Side-chain replacements in a nanobody against an AraC/XylS-type domain

The target was an HTH araC/xylS-type domain-containing protein from Gammaproteobacteria.

Target sequence: MAMAGVRFNDLVTDYRCRLAKELLLKTDERIEVIVERTGFSEPSTFYRAFKRWVGETPVEFRRRGQQGRG

Starting nanobody, numbered sequentially rather than by an antibody scheme: QVQLVESGGGLVQAGGSLRLSCTASGYSGRFLGFAWYRQAPGKERELVAAILLGDYTVYADSVKGRFTISRDNTKNTVSLQMDSLKPEDTAVYYCNALTNSDSDDGLEEFWGQGTQVTVSS

Predicted complex (target, then binder):
């Protein structure tokens, strides 16, 4: 891990995004469970954050990613 | 009001050990994670170790294998076990904690006032 200029805030944001994407693509866990596992209090804030991070909703992301597995 | 209180700093000879502790109070919700930073005189503050959701941990290369971060979620306490200490580890160590922001999907961060660690040769 690079030392200079690394901020914990950015590590947490990056980790939550990566964890959400992994759970959406690699599991069939319900969105509500993913919200909890990524530390969000409410689904609406998770949906907004995810769309900002990834550019589409969690449902759209899962559907596109899992279609590619077929 | 959220307050972070560090303890466990002090003077130790090279090769020795110290255990830092940080307790968060004044917040009833969930902390997303905790980190330890350090700042030596004349240097920029740097991230040393962090513990995130699911107890995922991250370490700076300079402390990997020597320092161990852990947390007790029931007491909102994070600890940093520092073994095989070197003079280069001399710094003020700061606890940093993160929560969800009330106003949006962002993060809110909190800082302790720091604890001095001095490693003599």
């Amino acid at each position: 891990m690079a030392m200079a200029g690394v901020r914990f805030n950015d590590l947490v944001t990056d980790y939550r995004c990566r964890l959400a994407k992994e759970l959406l693509l690699k599991t069939d866990e319900r969105i509500e469970v993913i919200v909890e596992r990524t530390g969000f209090s409410e689904p609406s804030t998770f949906y907004r954050a995810f769309k900002r991070w990834v550019g589409e909703t969690p449902v759209e992301f899962r559907r596109r990613g899992q279609q590619g597995r077929g | 009001q959220v307050q972070l209180v560090e303890s466990g700093g002090g003077l130790v000879q090279a090769g020795g050990s110290l255990r830092l502790s940080c307790t968060a109070s004044g917040y009833s919700g969930r902390f997303l994670g905790f980190a330890w930073y350090r700042q030596a005189p004349g240097k920029e503050r740097e991230l040393v170790a962090a513990i995130l959701l699911g107890d995922y941990t991250v370490y700076a290369d300079s402390v990997k294998g020597r320092f161990t971060i852990s947390r007790d979620n029931t007491k909102n306490t994070v600890s940093l076990q520092m073994d095989s200490l070197k003079p280069e580890d001399t710094a003020v160590y700061y606890c940093n904690a993160l929560t969800n922001s009330d106003s949006d999907d962002g993060l809110e961060e909190f800082w302790g006032q720091g604890t001095q660690v001095t490693v003599s040769s």

All structures and effects on binding described here were computed, and none was measured at the bench.

With R30K and L98I included, the binder was predicted to track the starting design closely. In CDR1, the lysine traded the arginine's salt bridge with target E36 for a hydrogen bond to that residue's backbone. In CDR3, the isoleucine kept the packing against target F8 and V12 and reached N9, which binder E109 also engaged. Gains and losses may have cancelled, and the starting design remained the running best.

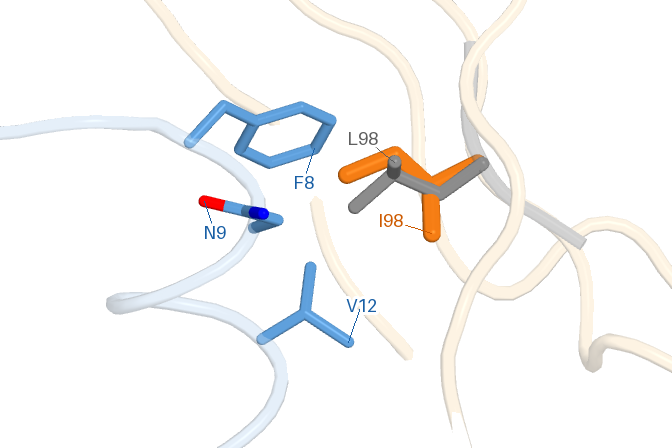
L98I beside target F8, N9 and V12, with the old side chain gray, the new one orange and the target's residues blue. Here and below, any dashes link polar atoms that lie close in one sampled model; the description keeps to bonds found in a majority of the models.

The R30H, A50L and L53I mutant's predicted affinity fell sharply. The histidine lost the salt bridge to target E36, while I53 in CDR2 reproduced the leucine's contacts. L50, also in CDR2, touched target L11 as well as F8, but the binder's framework Y37 stopped packing against F8, suggesting that the larger side chain crowded that ring.

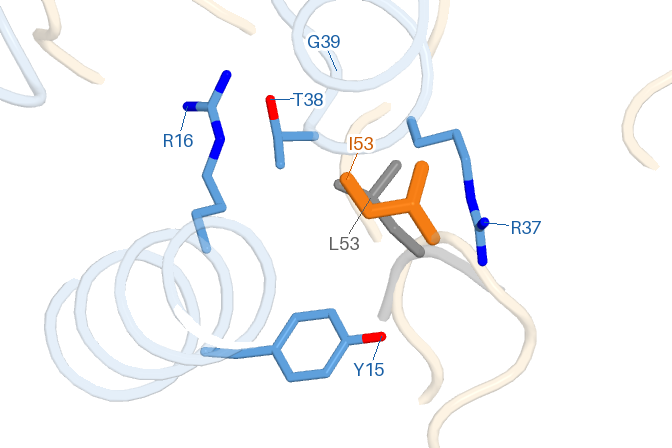
L53I near target Y15, T38 and G39.

The F34L and T99I mutant looked like a worse binder than the running best in the prediction. Position 34 in CDR1 only grazed target F8 with either side chain, and position 99 in CDR3 had no lasting contact before or after. Binder A60 and D61 lost their hold on target M3 and M1, but the contacts at the replaced positions did not explain the decline.

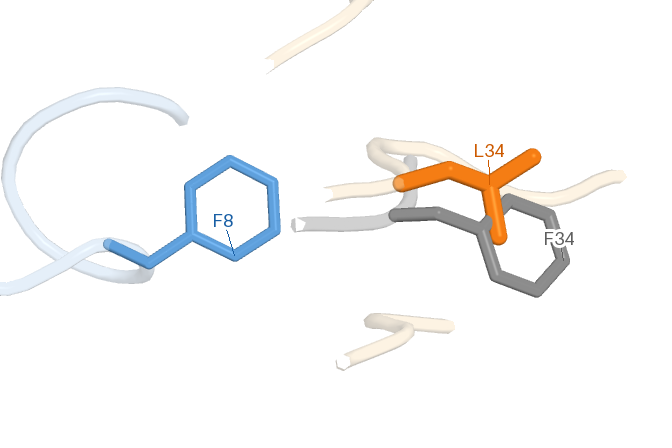
F34L next to target F8.

Combining F34W, L53T and L98P seemed to hurt predicted binding badly. The binder could not be placed reliably on the target, leaving no new contacts to interpret. The original L53 had rested against target T38, and L98 against F8 and V12. A proline at 98 might distort the base of CDR3, though its effect could not be separated from the others.

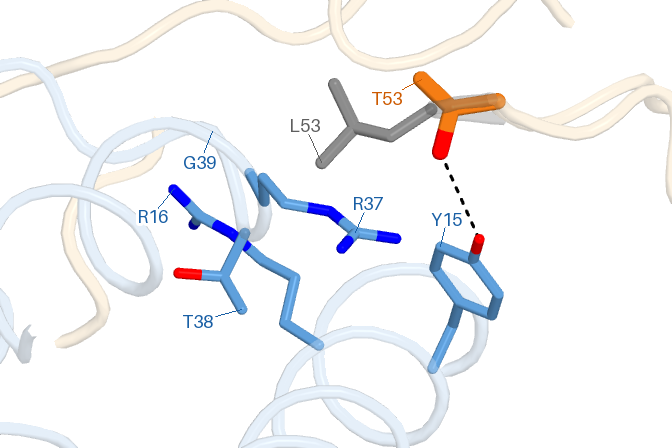
L53T with target Y15, T38 and G39.

With R30S and F34L, the binder was expected to underperform the running best. Serine, short and uncharged, offered no substitute for the salt bridge to target E36, and L34 stayed at the fringe of target F8. Binder D105 also lost its salt bridge with target R52, and binder D61 its hydrogen bond to the M1 backbone, so polar contacts disappeared without compensation.

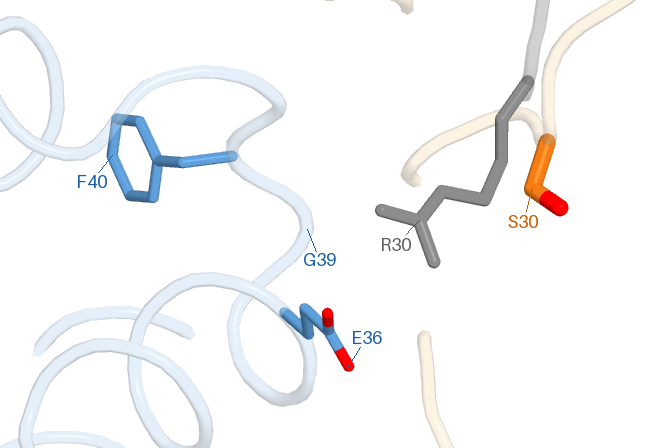
R30S near target E36, G39 and F40.

The F34L, N100P and L107Q mutant's computed affinity was maintained. In CDR3, proline gave up the asparagine's hydrogen bonds to target R16 and the G39 backbone. Nearby, where L107 had leaned on target N9 and V12, glutamine hydrogen-bonded to N9, T13 and R16, and the backbone of binder G106 also found R16. These bonds plausibly offset the losses, which again included contacts with target M1 and M3. L34 remained peripheral, and none of the replacements was kept.

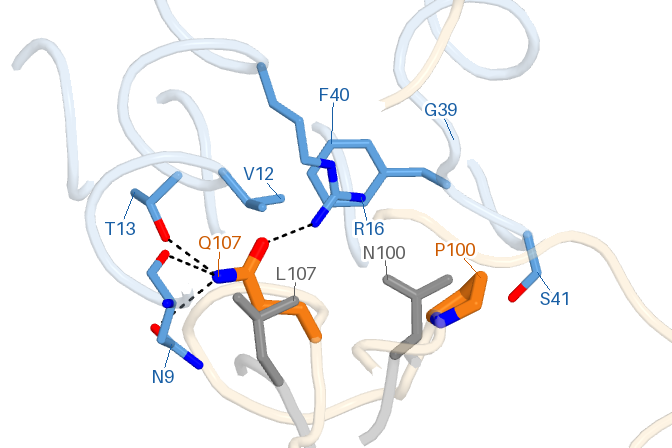
L107Q and N100P among target N9, V12, T13, R16 and G39.

The R30I, F34W and N100P mutant looked neither better nor worse than the running best in predicted binding. I30 settled against target G39 in place of the E36 salt bridge, and W34 hardly met target F8. Proline again removed the hydrogen bonds of N100 while the binder's G106 backbone picked up target R16. Such substitute contacts may have sufficed, despite some lost packing on target T38 and V12.

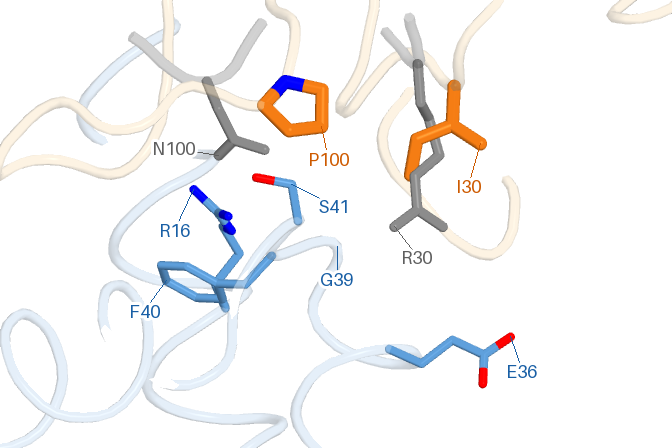
N100P and R30I beside target R16, E36, G39 and S41.

The R30K and F34L pair seemed to hurt modelled binding. Although it kept the positive charge, the lysine this time scarcely reached target E36, and L34 added nothing at F8. Binder L52 gained target L11, but binder L107 left V12 and binder D61 released M1. Since R30K had been tolerated alongside L98I, suspicion fell on F34L, though it was never tested alone.

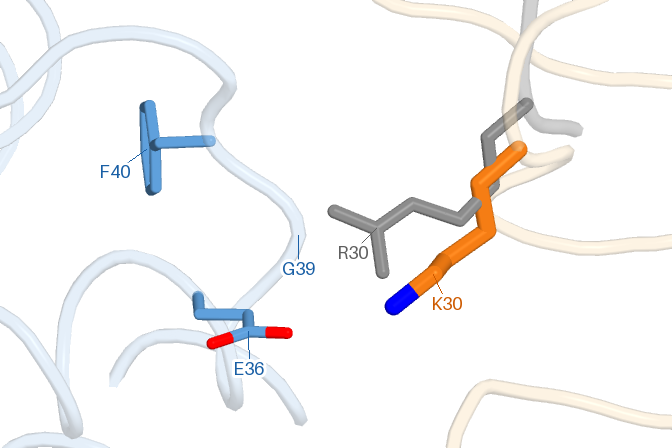
R30K with target E36, G39 and F40.

Carrying L32Y, L98S and D105W, the binder was predicted to fall far short of the running best. Y32 in CDR1 kept its packing and added a hydrogen bond to the target G39 backbone. S98 bonded to target N9 but lost V12, and W105 exchanged the salt bridge with target R52 for packing on T45, A49 and R52. Binder L52 also left target V12, and the salt bridge from binder R30 broke. The new contacts were apparently poor payment for lost charge pairs and hydrophobic cover.

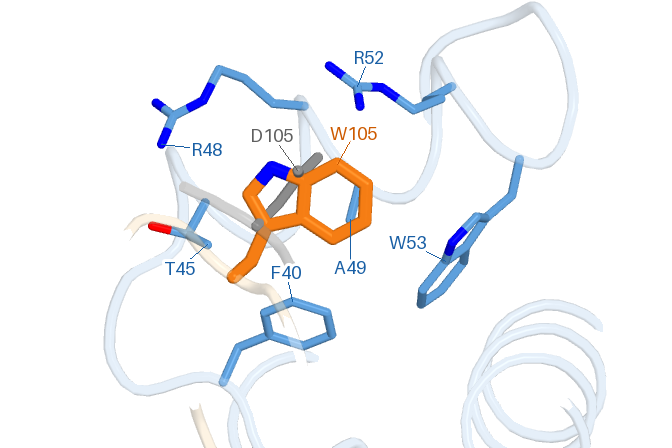
D105W against target T45, A49 and R52.

The A35R, N96L and D104W mutant's predicted affinity dropped steeply. In CDR3, L96 had no stable contact and W104 merely brushed target R52, but the original residues had done little there either. R35 in CDR1 still touched target F8, as the alanine had, whereas binder Y37 lost both its packing on F8 and its hydrogen bond to that backbone. A long, charged side chain probably fitted poorly beside the phenyl ring.

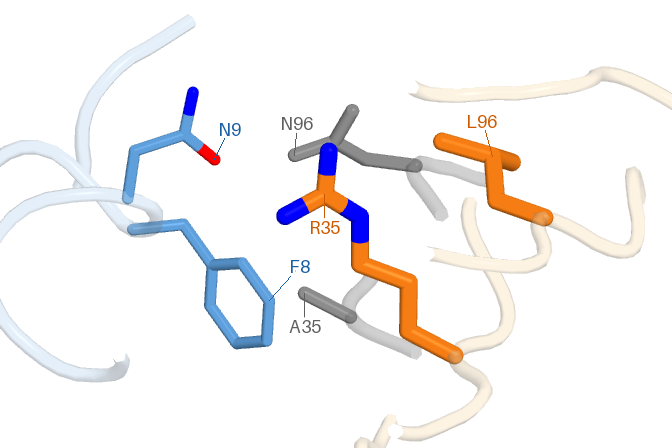
A35R and N96L around target F8 and N9.

The L53W, N96L and D105Y mutant was modelled as a much worse binder than the running best. The tryptophan spread across target V12, Y15, R16, T38 and G39 and bonded to the R37 backbone, while L96 now met target F8. However, position 53 lost its backbone hydrogen bond to target Y15, Y105 could only lie against target R52 without pairing charges, and binder R30 and L32 lost target E36 and R16, respectively. The broader packing seemingly came at the expense of more useful interactions.

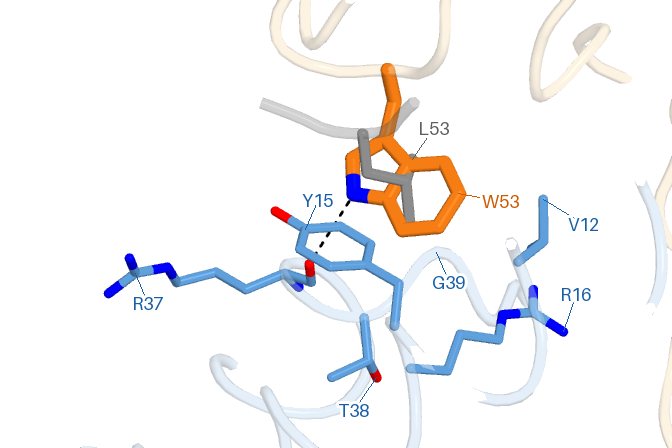
L53W among target V12, Y15, R16, R37, T38 and G39.

The R30Q and A50Y replacements appeared to hurt predicted binding. Neutral glutamine lost touch with target E36. The tyrosine contacted target F8 and L11, as leucine had at this position, while binder L52 slipped off target V12 and binder D61 lost M1. Extra bulk at 50 again seemed to disturb neighbouring packing, although both such mutants also lacked R30.

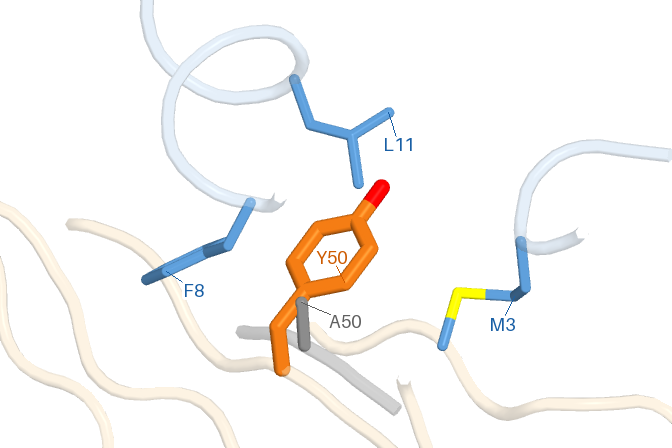
A50Y near target M3, F8 and L11.

With R30I, L98I and D102P in place, the binder was expected to stay level with the running best. I30 again swapped the target E36 salt bridge for contact with G39, I98 added target N9, and position 102 in CDR3 stayed off the interface. Binder D105 gained a salt bridge with target R48, while framework contacts to target M1 and M3 were lost. The starting design therefore still stood.

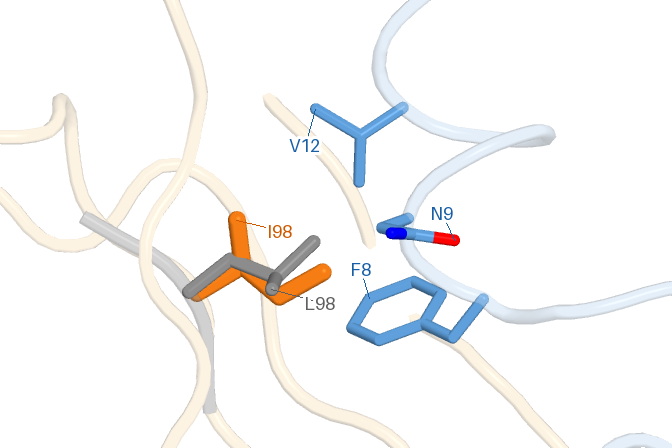
L98I with target F8, N9 and V12.

The G54E and Y59F mutant's predicted affinity for the target increased. Glycine 54 in CDR2 had made no lasting contact, whereas glutamate reached target R37 and formed a salt bridge. Position 59 only shifted a glancing contact from target M1 to M3. In CDR3, binder D104 paired with target R48 and R52 and binder D105 hydrogen-bonded to target W53, though binder D61 lost M1. The charge pair at 54 was the most direct explanation, but neither replacement was isolated. Both were carried forward in the new running best.

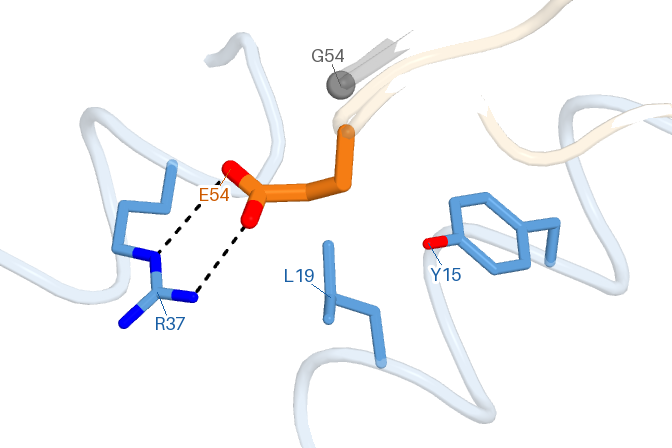
G54E beside target Y15, L19 and R37.

The L98I, G106R and L107Q mutant looked like a better binder in the prediction than that new running best. I98 covered target F8, N9 and V12, just as leucine did in this background. Q107 replaced nonpolar packing with hydrogen bonds to the side chain and backbone of target N9 and to T13 and R16, a polar patch well suited to an amide.

Where glycine had made no steady contact, R106 lay against target R52 despite their like charges. Binder D105 gained packing on target R48 and hydrogen bonds with A49 and R52 while losing target W53, and the D104 salt bridges disappeared. Because L98I and L107Q had each appeared in mutants with unchanged predicted binding, the gain may have depended on the combination. All three replacements joined the running best.

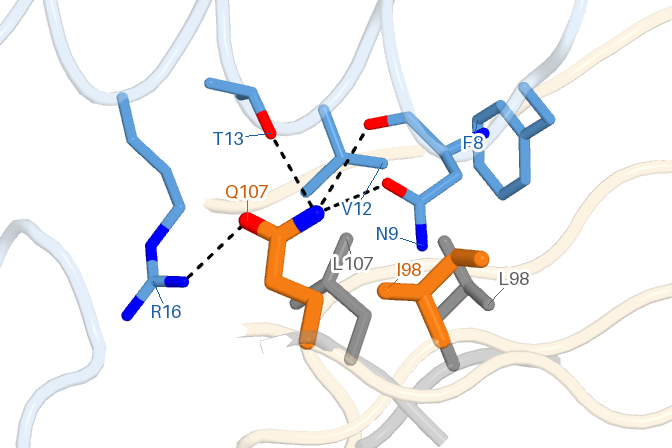
L107Q and L98I among target F8, N9, V12, T13 and R16.

Adding Y56R and N100H seemed to hurt computed binding. R56 in CDR2 kept the tyrosine's contact with target Y15 but brought a positive charge close to target R18. The histidine failed to reproduce the asparagine's hydrogen bonds to target R16 and G39, and binder D105 and R106 loosened around target R48 and R52. Repulsion and lost hydrogen bonds could both have contributed, and the pair was dropped.

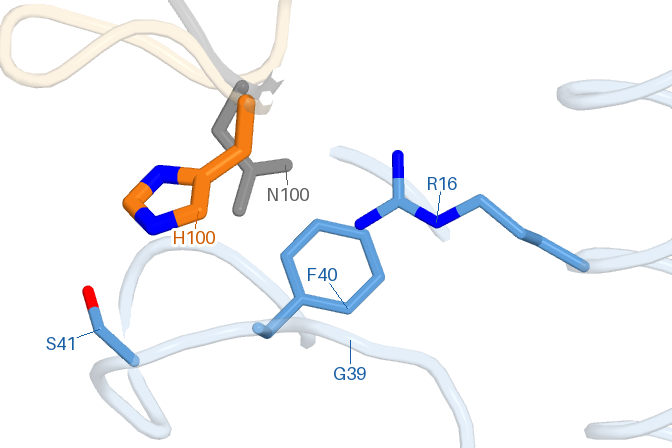
N100H near target R16, G39 and S41.

With I98Y, D105F and R106D included, the binder was predicted to underperform the running best by a wide margin. Y98 retained target F8 but lost N9 and V12. F105 still lay against target R48, A49 and R52, without the aspartate's salt bridge or hydrogen bonds. D106 found a salt bridge with target R7, yet binder A35 left target F8 and binder Y37 lost its bond to that backbone, suggesting that the fit around F8 had been upset.

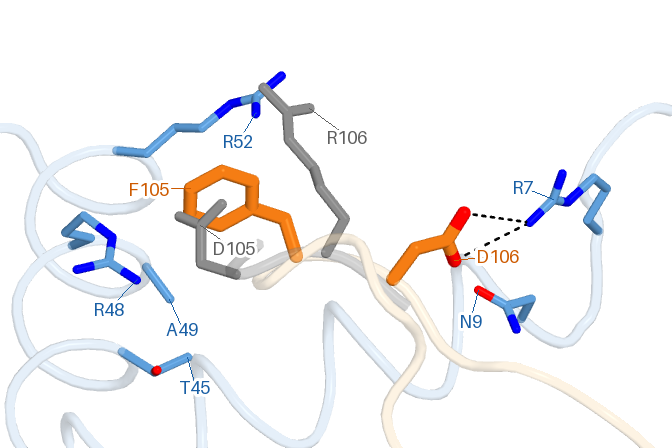
D105F and R106D with target R7, R48, A49 and R52.

The G33R and F34M mutant's modelled affinity decreased greatly. Both original CDR1 residues had only skimmed target F8. The arginine now pressed on target V12, the methionine made no stable contact, and the binder shifted on the target. New contacts formed with target L19, S41 and R16, but binder L32 lost G39, and the A35 packing and Y37 hydrogen bond at target F8 vanished. Glycine may have mattered for the room it left.

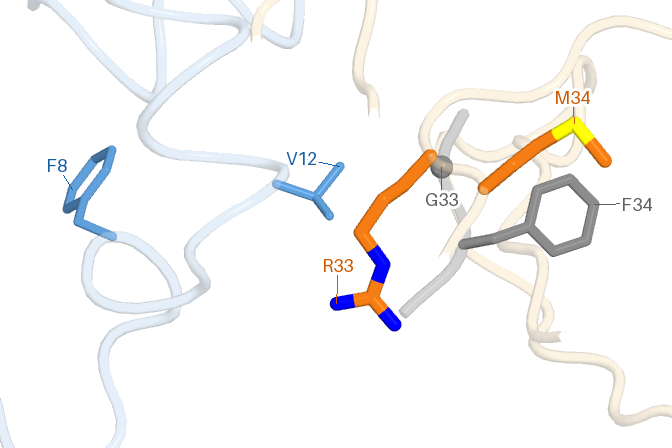
G33R and F34M beside target F8 and V12.

The R30I, F34W and N100P mutant, now built on the updated running best, looked neither stronger nor weaker in predicted binding. As before, I30 traded target E36 for G39, W34 remained marginal, and P100 gave up the asparagine's hydrogen bonds. Binder L32 lost target V12, but added packing from CDR2 onto target L11, R16 and L19 may have compensated. These replacements were not kept.

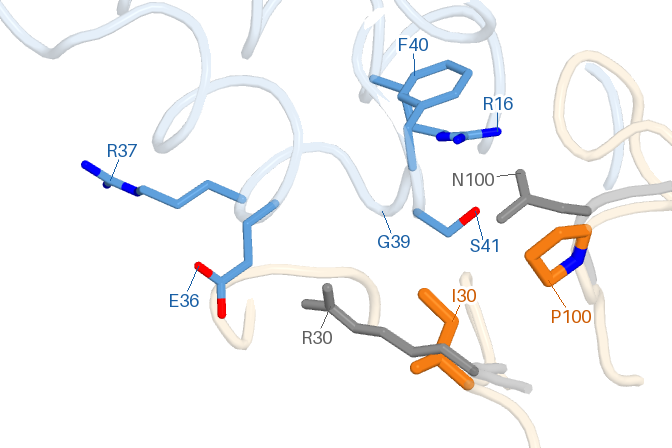
N100P and R30I near target R16, E36 and G39.

The best design overall carried G54E, Y59F, L98I, G106R and L107Q. It was predicted to bind better than the starting nanobody, with a confidently modelled interface.

Final sequence: QVQLVESGGGLVQAGGSLRLSCTASGYSGRFLGFAWYRQAPGKERELVAAILLEDYTVFADSVKGRFTISRDNTKNTVSLQMDSLKPEDTAVYYCNAITNSDSDDRQEEFWGQGTQVTVSS

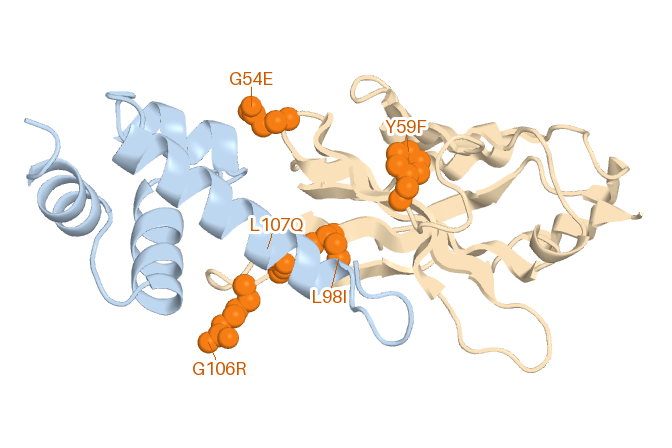
The whole final complex, with the target pale blue, the binder pale orange and the side chains that differ from the start as orange spheres.

Taken together, the predictions favored a close hydrophobic fit around target F8 and V12. The binder supplied it with small residues at G33, A35 and A50, leucines at 32 and 52, leucine or isoleucine at 98, and Y37 bonded to the F8 backbone. Next to this, binder L52, L53 and Y56 held target Y15. Around that core, the predictions favored polar partners for a surface rich in arginine: a glutamate at 54 for target R37, an aspartate at 105 for target R52, and a glutamine at 107 for target N9, T13 and R16. Binder R30 and N100 made plausible polar contacts, but isoleucine and proline were tolerated in their respective places. F59 and R106 came with improved mutants without showing their individual worth.

The predictions argued against bulk at binder positions 33, 35 and 50, proline, serine or tyrosine at 98, aromatic rings at 105, and a positive charge at 56 beside target R18. Every mutant that replaced L53 also fared badly, and most with F34L declined. Since replacements always came in groups, these preferences remained inferences, but added contact area repeatedly failed to rescue predicted binding when the fit around target F8 or the acidic partner for target R52 was lost.